Student: The target is a DUF952 domain-containing protein from Lysobacter.

Target sequence: MDNLFRVISAAELALATASGLVPRCPSDERSNCVHLNHRIDVETVANLYFTPDEAPVVLEIRRSDIEEGLAFAPPTEGKPFGQVTLARPNILLTSVVAVHPLDVVQFNSLPTFKFAAGA

Starting nanobody, numbered sequentially: QVQLVESGGGLVRTGGSLRLSCAASGSIFGDYRFKWYRQAPGLQREWIATITPSGGVAYASSVEGRFTGSRENEETVYLYLNNLEPEDTAVYYCEVLDLDTFKTYWGQGTQVTVSS

The predicted pose of the binder on its target:
């Protein structure tokens, strides 16, 4: 049973540390759920939504804490990653089992995130 | 369909400044990632800057410190071109990724010409 992942900014991590809750993003608010990712989609999501000045990190979420309420859907046309949603208002910070770094490399002269954990 | 309007190009002397703009519309949520590119005649298109929905910005090393990208609102971004040099002469393009549909759109480009 594989854990699930979420990319957040350093600012979001600071908010989570203060409140004990992983902050909701605008997409969570619109859908009234929490969005998560499979490990294999983390790099894609990081590169779609973040830049290095935001210093994003990767939260690893204990699946057993969130098993009830998880839903999985395949990517819609053109979407480069599958949908993972959790029917809860928030994820508790205590359900985060690890905070992983993202490496920044240059690829075709673009800063690009790489995620090495969980290979 | 996303519609994309670029503007702000022109002729300027070395050391001068311009502000380019890119406005996107047509997405329900206005959740856009913007990139700026430029292309001089006979050269490959060069990435210049990325502006994310949250306002994060990354720059190519060739322009860092001289160019500034900013997000005016969910649908409009600017690229401020400062201390322009003749080597900055190019057509500047806006690329927009609609993060609801994951479709990419390109503007028609705006010419920047820097005279000696």
């Amino acid at each position: 049973m594989d854990n699930l992942f979420r990319v957040i900014s350093a600012a979001e991590l600071a908010l989570a540390t203060a409140s004990g809750l992983v902050p909701r993003c605008p997409s969570d608010e619109r859908s009234n759920c929490v969005h998560l990712n499979h490990r294999i989609d983390v790099e894609t999501v990081a590169n779609l939504y973040f830049t290095p000045d935001e210093a994003p990190v990767v939260l690893e979420i204990r699946r057993s804490d969130i098993e009830e309420g998880l839903a999985f859907a395949p990517p819609t046309e053109g979407k480069p990653f599958g949908q993972v949603t959790l029917a809860r208002p928030n994820i508790l910070l205590t359900s985060v089992v690890a905070v992983h770094p993202l490496d920044v490399v240059q690829f075709n002269s673009l800063p690009t995130f790489k995620f090495a954990a969980g290979a | 369909q996303v519609q994309l309007v670029e503007s702000g190009g022109g002729l300027v002397r070395t050391g001068g400044s311009l502000r380019l703009s890119c406005a996107a519309s047509g997405s329900i949520f206005g959740d856009y990632r913007f990139k700026w590119y430029r292309q001089a005649p006979g050269l490959q298109r060069e990435w210049i800057a990325t502006i994310t929905p949250s306002g994060g910005v990354a720059y190519a090393s060739s322009v860092e410190g001289r160019f500034t990208g900013s997000r005016e609102n969910e649908e409009t971004v600017y690229l401020y071109l400062n201390n322009l040099e003749p080597e900055d002469t190019a057509v500047y393009y806006c690329e927009v990724l609609d993060l609801d549909t994951f479709k990419t759109y390109w503007g028609q480009g705006t010419q920047v010409t820097v005279s000696s």

Tutor: Every structure here is modelled, and every verdict on binding is computed from the modelled interface rather than measured.

Student: In the first trial, does Ala58→His weaken binding?

Tutor: Yes, it is predicted to, so the starting design remains the incumbent. Ala58, in the binder's CDR2, rests against the target's Thr51. Histidine keeps that contact and reaches the target's Pro52 and Pro111, but neighbouring binder residue Val57 loses its backbone hydrogen bond to Thr51. The larger ring probably nudges the two backbones out of alignment.

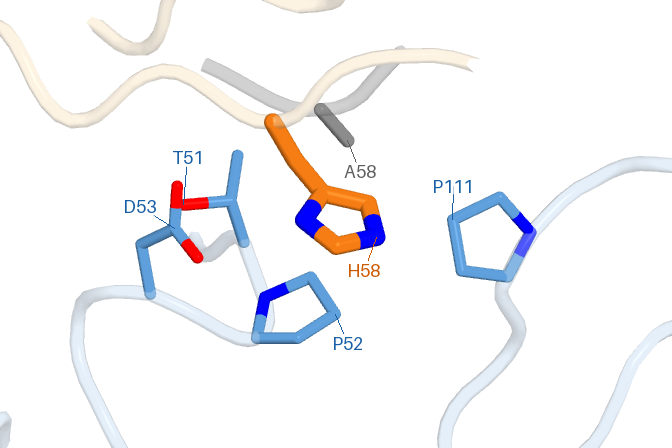
Ala58→His near target Thr51, Pro52, Asp53 and Pro111, with the old side chain gray, the new one orange and target residues blue. In every panel, a dashed line is a polar contact in that particular model; the discussion ignores those that don't recur across predictions.

Student: True or false: compared with the incumbent, Gly56→Asn changes binding very little.

Tutor: False; predicted binding deteriorates sharply. This CDR2 glycine only grazes the target's Thr51, Asp53 and Glu54. Asparagine hydrogen-bonds to Glu54, but the binder loses Ser54's bond to that glutamate, Val57's backbone bond to Thr51 and Thr52's packing on target Tyr49. The loop may need glycine's small size or backbone freedom here.

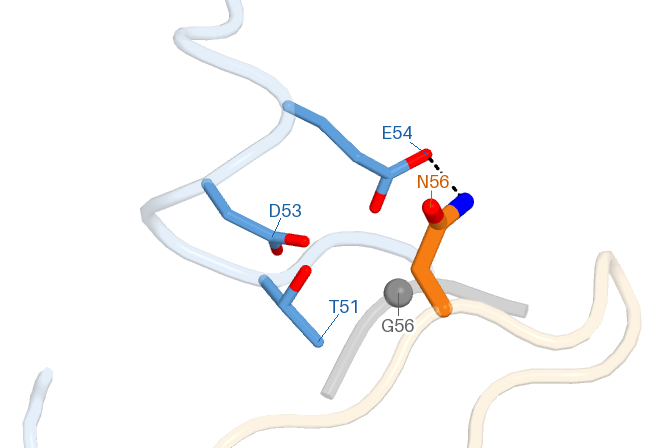
Gly56→Asn beside target Thr51, Asp53 and Glu54.

Student: Is the binder improved by Leu97→Ala?

Tutor: It appears not; modelled binding is far worse. Leu97, in CDR3, just brushes the target's Leu48, yet with alanine the complex cannot be placed reliably. So faint a contact doesn't explain the loss. Perhaps leucine's bulk supports the binder's own loops.

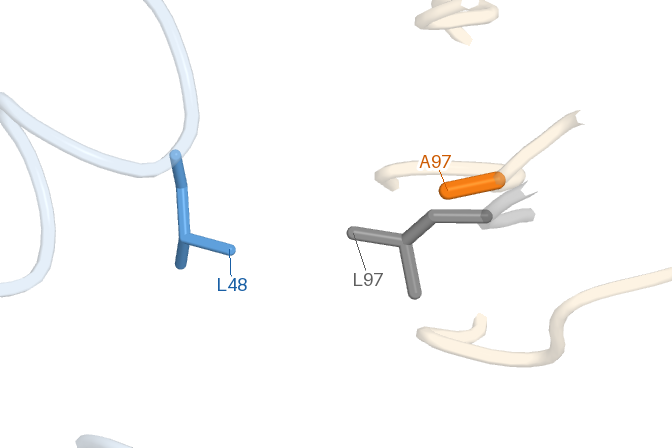
Leu97→Ala near target Leu48.

Student: I'm worried Phe29→Trp/Asp31→Ile might wreck binding. Should I be?

Tutor: No, the pair is predicted to enhance it and becomes the incumbent. Both sit in CDR1, facing a helical part of the target. Tryptophan packs against the target's Arg30, as phenylalanine does, and a backbone hydrogen bond to that arginine appears. Isoleucine gives up aspartate's salt bridge with Arg30 and instead lies against it and target Pro26. Proline's ring and arginine's long stem offer nonpolar surface that may be worth more than an exposed charge pair, though this trial cannot divide the credit.

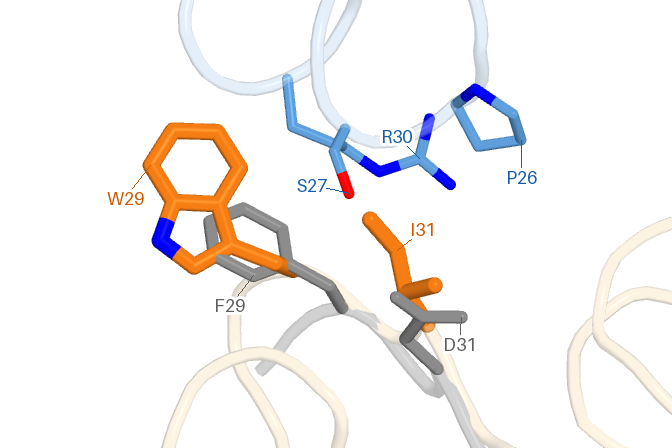
Phe29→Trp/Asp31→Ile beside target Pro26, Ser27 and Arg30.

Student: Would Ser54→Gly hurt the binder's grip?

Tutor: No, it is expected to improve it, and the mutation is kept. The CDR2 serine hydrogen-bonds to the target's Glu54, which glycine hardly reaches. In the new model, however, the binder's Thr52 bonds to that glutamate. Glycine may let the loop settle more comfortably while Glu54 still has a partner.

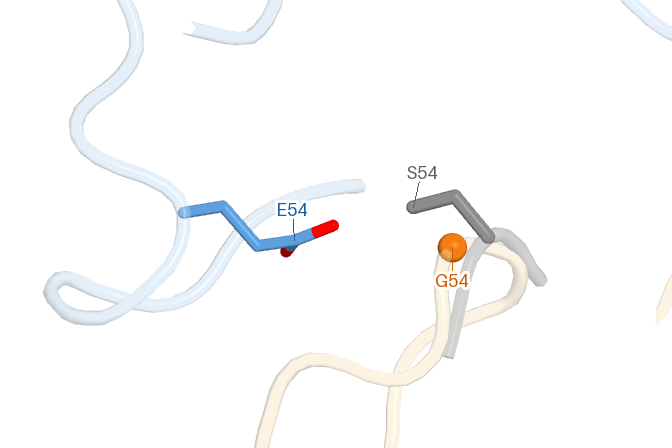
Ser54→Gly next to target Glu54.

Student: Does Thr52→Ser weaken binding?

Tutor: No, the prediction is stronger binding, so Ser52 joins the incumbent. This CDR2 threonine packs against the target's Tyr49, Phe50 and Thr51 and hydrogen-bonds to Glu54. Serine retains only the Phe50 contact and the hydrogen bond, while the binder's Pro53 now settles against Tyr49. Removing the methyl group plausibly makes room for that fit without sacrificing the hydroxyl.

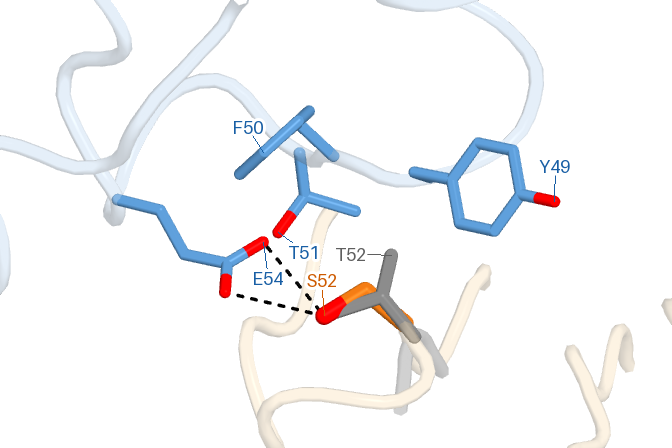
Thr52→Ser among target Tyr49, Phe50, Thr51 and Glu54.

Student: True or false: Val57→Thr makes little difference relative to the incumbent.

Tutor: True, by the prediction, and valine stays. Either residue at this CDR2 position makes backbone hydrogen bonds to the target's Thr51 and Asp53. Threonine adds a further bond to Asp53, and the binder's Trp29 picks up target Ser31, without evident benefit. The backbone seems to do the work, and the two similarly shaped side chains support it equally well.

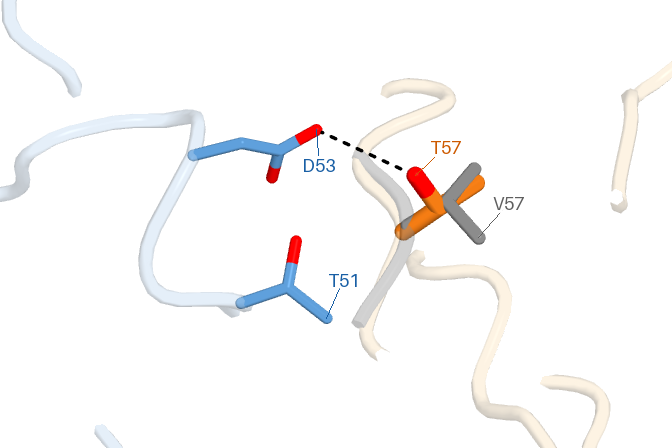
Val57→Thr alongside target Thr51 and Asp53.

Student: Does Trp29→Gln improve the binder?

Tutor: It appears not; predicted binding is about the same, and tryptophan stays. It lies against the target's Ser27 and Arg30, with the backbone bond to Arg30, whereas glutamine scarcely meets that arginine. In CDR3, contact with target Leu48 passes from Phe102 to Leu99. The large CDR1 ring apparently contributes less than its contacts suggest.

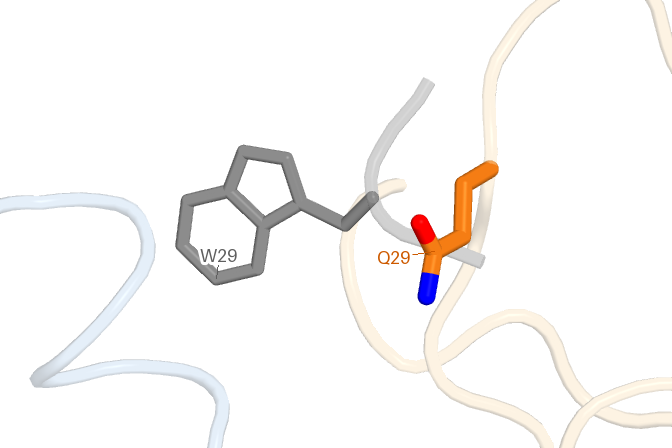
Trp29→Gln, with the old binder laid onto the new pose and no target residue near enough to draw.

Student: Should I worry that Ser52→Thr/Phe102→Tyr might ruin binding?

Tutor: Yes, binding is predicted to worsen, so neither is kept. Threonine regains its contacts with the target's Tyr49 and Thr51, but the binder's Pro53 comes off Tyr49. In CDR3, tyrosine preserves phenylalanine's packing against target Leu48, Lys79, Pro80 and Phe81 and adds a hydrogen bond to Tyr49. Threonine is the likelier cause, since it reverses an earlier gain, but this pair alone cannot establish that.

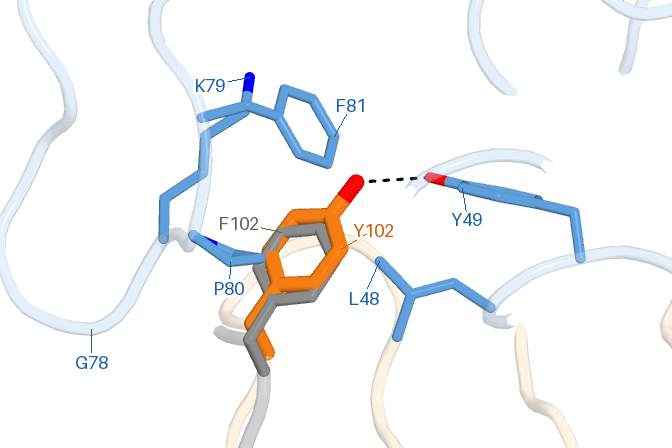
Phe102→Tyr among target Leu48, Tyr49 and Gly78 through Phe81.

Student: Would Gly55→Pro/Phe102→Leu loosen the binder's hold?

Tutor: Yes, greatly, according to the model, which finds no dependable arrangement for the complex. The incumbent's Gly55, in CDR2, only skims the target's Glu54, while Phe102 nestles against Leu48 and the loop from Lys79 to Phe81. Proline could force an unsuitable backbone shape, and leucine lacks the flat ring that seems to suit that patch. Either or both could be responsible.

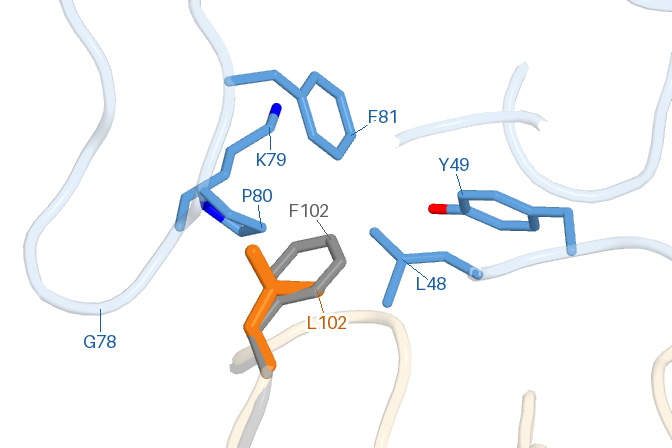
Phe102→Leu, with the variant laid onto the earlier design's pose, near target Leu48, Tyr49 and Gly78 through Phe81.

Student: Does Gly30→Thr weaken binding?

Tutor: No, computed binding looks unaffected, and the incumbent stands. Glycine and threonine alike make only glancing contact with the target's Arg30, and elsewhere the binder's Leu99 gains contact with target Leu48. This CDR1 position seems peripheral enough to accept a small side chain.

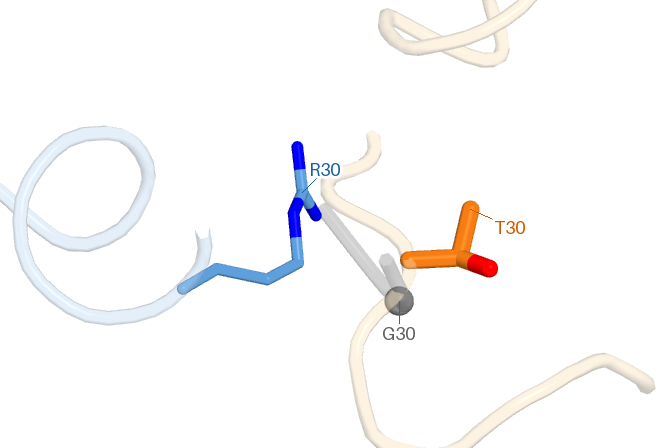
Gly30→Thr near target Arg30.

Student: True or false: against the incumbent, Pro53→Ile/Leu97→Gly has little effect on binding.

Tutor: False; predicted binding falls steeply. In CDR2, proline's packing on the target's Tyr49 dwindles to a light touch with isoleucine. In CDR3, leucine's faint contact with target Leu48 gives way to no lasting contact at all. The result fits the earlier loss with Ala97, but poorer packing and the loss of proline's rigidity at 53 may also contribute.

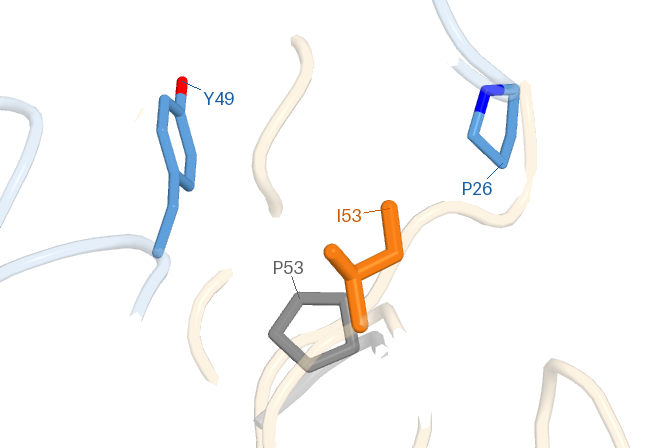
Pro53→Ile near target Pro26 and Tyr49.

Student: Is the binder any better with Leu97→Ile?

Tutor: It appears not; predicted binding holds level, so leucine remains. Isoleucine brushes the target's Leu48 just as lightly, and the binder's Trp29 adds contact with target Ser31. Set beside the alanine and glycine variants, this suggests that position 97 needs hydrophobic bulk, probably for internal support, with some latitude in shape.

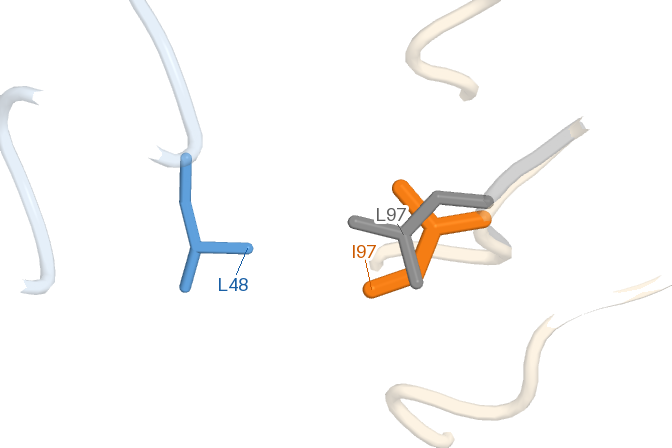
Leu97→Ile near target Leu48.

Student: I'm worried Phe102→Tyr by itself might damage binding. Should I be?

Tutor: No, it is predicted to leave binding much as it is, and phenylalanine stays. The ring still packs against the target's Leu48, Lys79, Pro80 and Phe81, its hydroxyl bonds to Tyr49, and the binder's Trp29 again reaches target Ser31. The new bond may merely repay the cost of taking the hydroxyl out of water. This also points to Thr52 as the problem in Ser52→Thr/Phe102→Tyr.

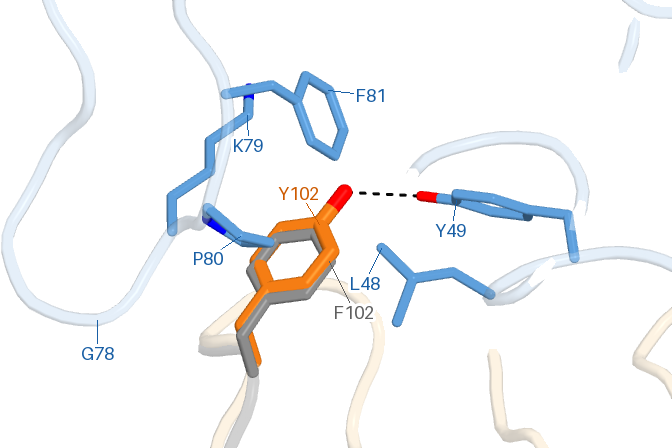
Phe102→Tyr beside target Leu48, Tyr49 and Gly78 through Phe81.

Student: Would Trp29→Phe/Phe102→Tyr hurt the grip?

Tutor: No, modelled binding holds steady, and the incumbent is unchanged. Phe29 loses tryptophan's contact with the target's Ser27 but keeps both the packing and the backbone bond with Arg30. Tyr102 occupies the usual patch, and both leans on and hydrogen-bonds to target Tyr49. Since the original phenylalanine serves about as well at 29, Ile31 is the likelier source of the earlier CDR1 gain, although it is never tried alone.

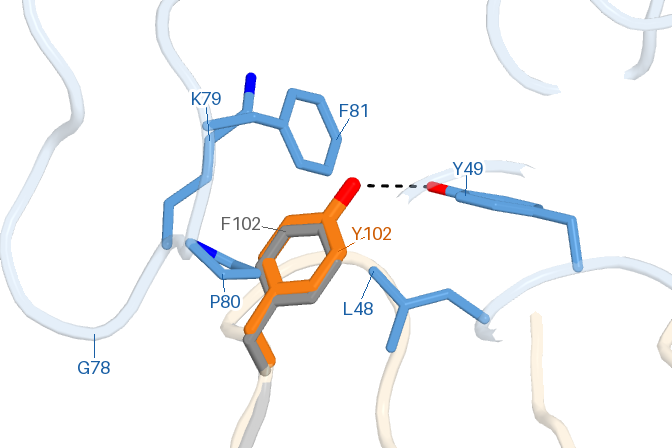
Phe102→Tyr, in the variant with Phe29, among target Leu48, Tyr49 and Gly78 through Phe81.

Student: Does Gly56→Tyr/Phe102→Tyr weaken binding?

Tutor: Yes, severely in the prediction, and both are dropped. Gly56's light contacts with the target's Thr51, Asp53 and Glu54 and Phe102's packing give way to a complex with no trustworthy pose. Because Tyr102 is tolerated alone, Tyr56 is the probable cause. As with asparagine, a side chain here seems to crowd or reshape CDR2.

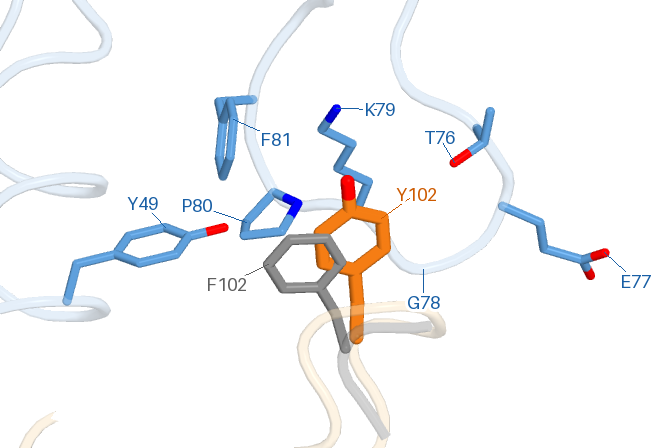
Phe102→Tyr, with the variant laid onto the earlier design's pose, near target Tyr49 and Thr76 through Phe81.

Student: Which design comes out best overall?

Tutor: The incumbent carrying Phe29→Trp/Asp31→Ile/Thr52→Ser/Ser54→Gly. It is predicted to bind far better than the starting nanobody, and its interface is modelled with confidence.

Final sequence: QVQLVESGGGLVRTGGSLRLSCAASGSIWGIYRFKWYRQAPGLQREWIATISPGGGVAYASSVEGRFTGSRENEETVYLYLNNLEPEDTAVYYCEVLDLDTFKTYWGQGTQVTVSS

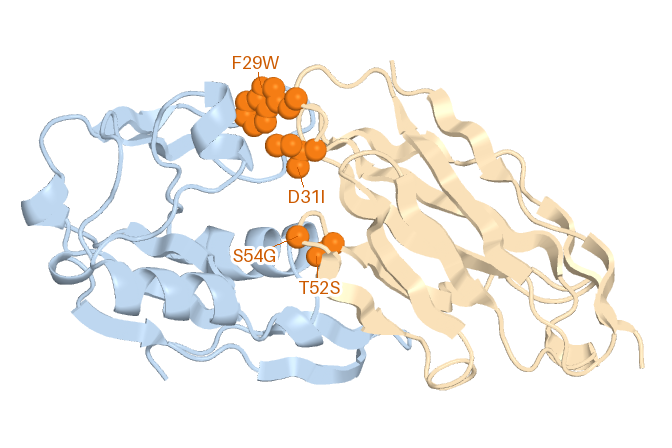
The whole final complex, with the target pale blue, the binder pale orange and side chains that differ from the start as orange spheres.

Student: So what does this target want from a binder?

Tutor: The predictions favor a compact CDR2 fitted against the target's stretch from Tyr49 to Glu54. That means Ser52 offering a small hydroxyl to Glu54, Pro53 against Tyr49, glycine at 54 and 56, and a small Ala58. Valine or threonine at 57 supports the backbone bonds to target Thr51 and Asp53.

In CDR3, they favor phenylalanine or tyrosine at 102 against the target's Leu48 and Lys79 to Phe81, with leucine or isoleucine at 97. In CDR1, hydrophobic Ile31 appears to suit target Pro26 and Arg30, while binder positions 29 and 30 are more forgiving. The binder's Leu99 on Tyr49, Thr50 on Thr51 and framework Trp47 on Leu110 and Pro111 complete the interface, though none is varied.

The predictions argue against extra bulk at binder positions 52, 56 and 58, against shrinking 97, and against combining Pro55 with Leu102. Added hydrogen bonds bring no computed gain at 56, 57 or 102, so preserving the fit of the loops appears to matter more than collecting contacts.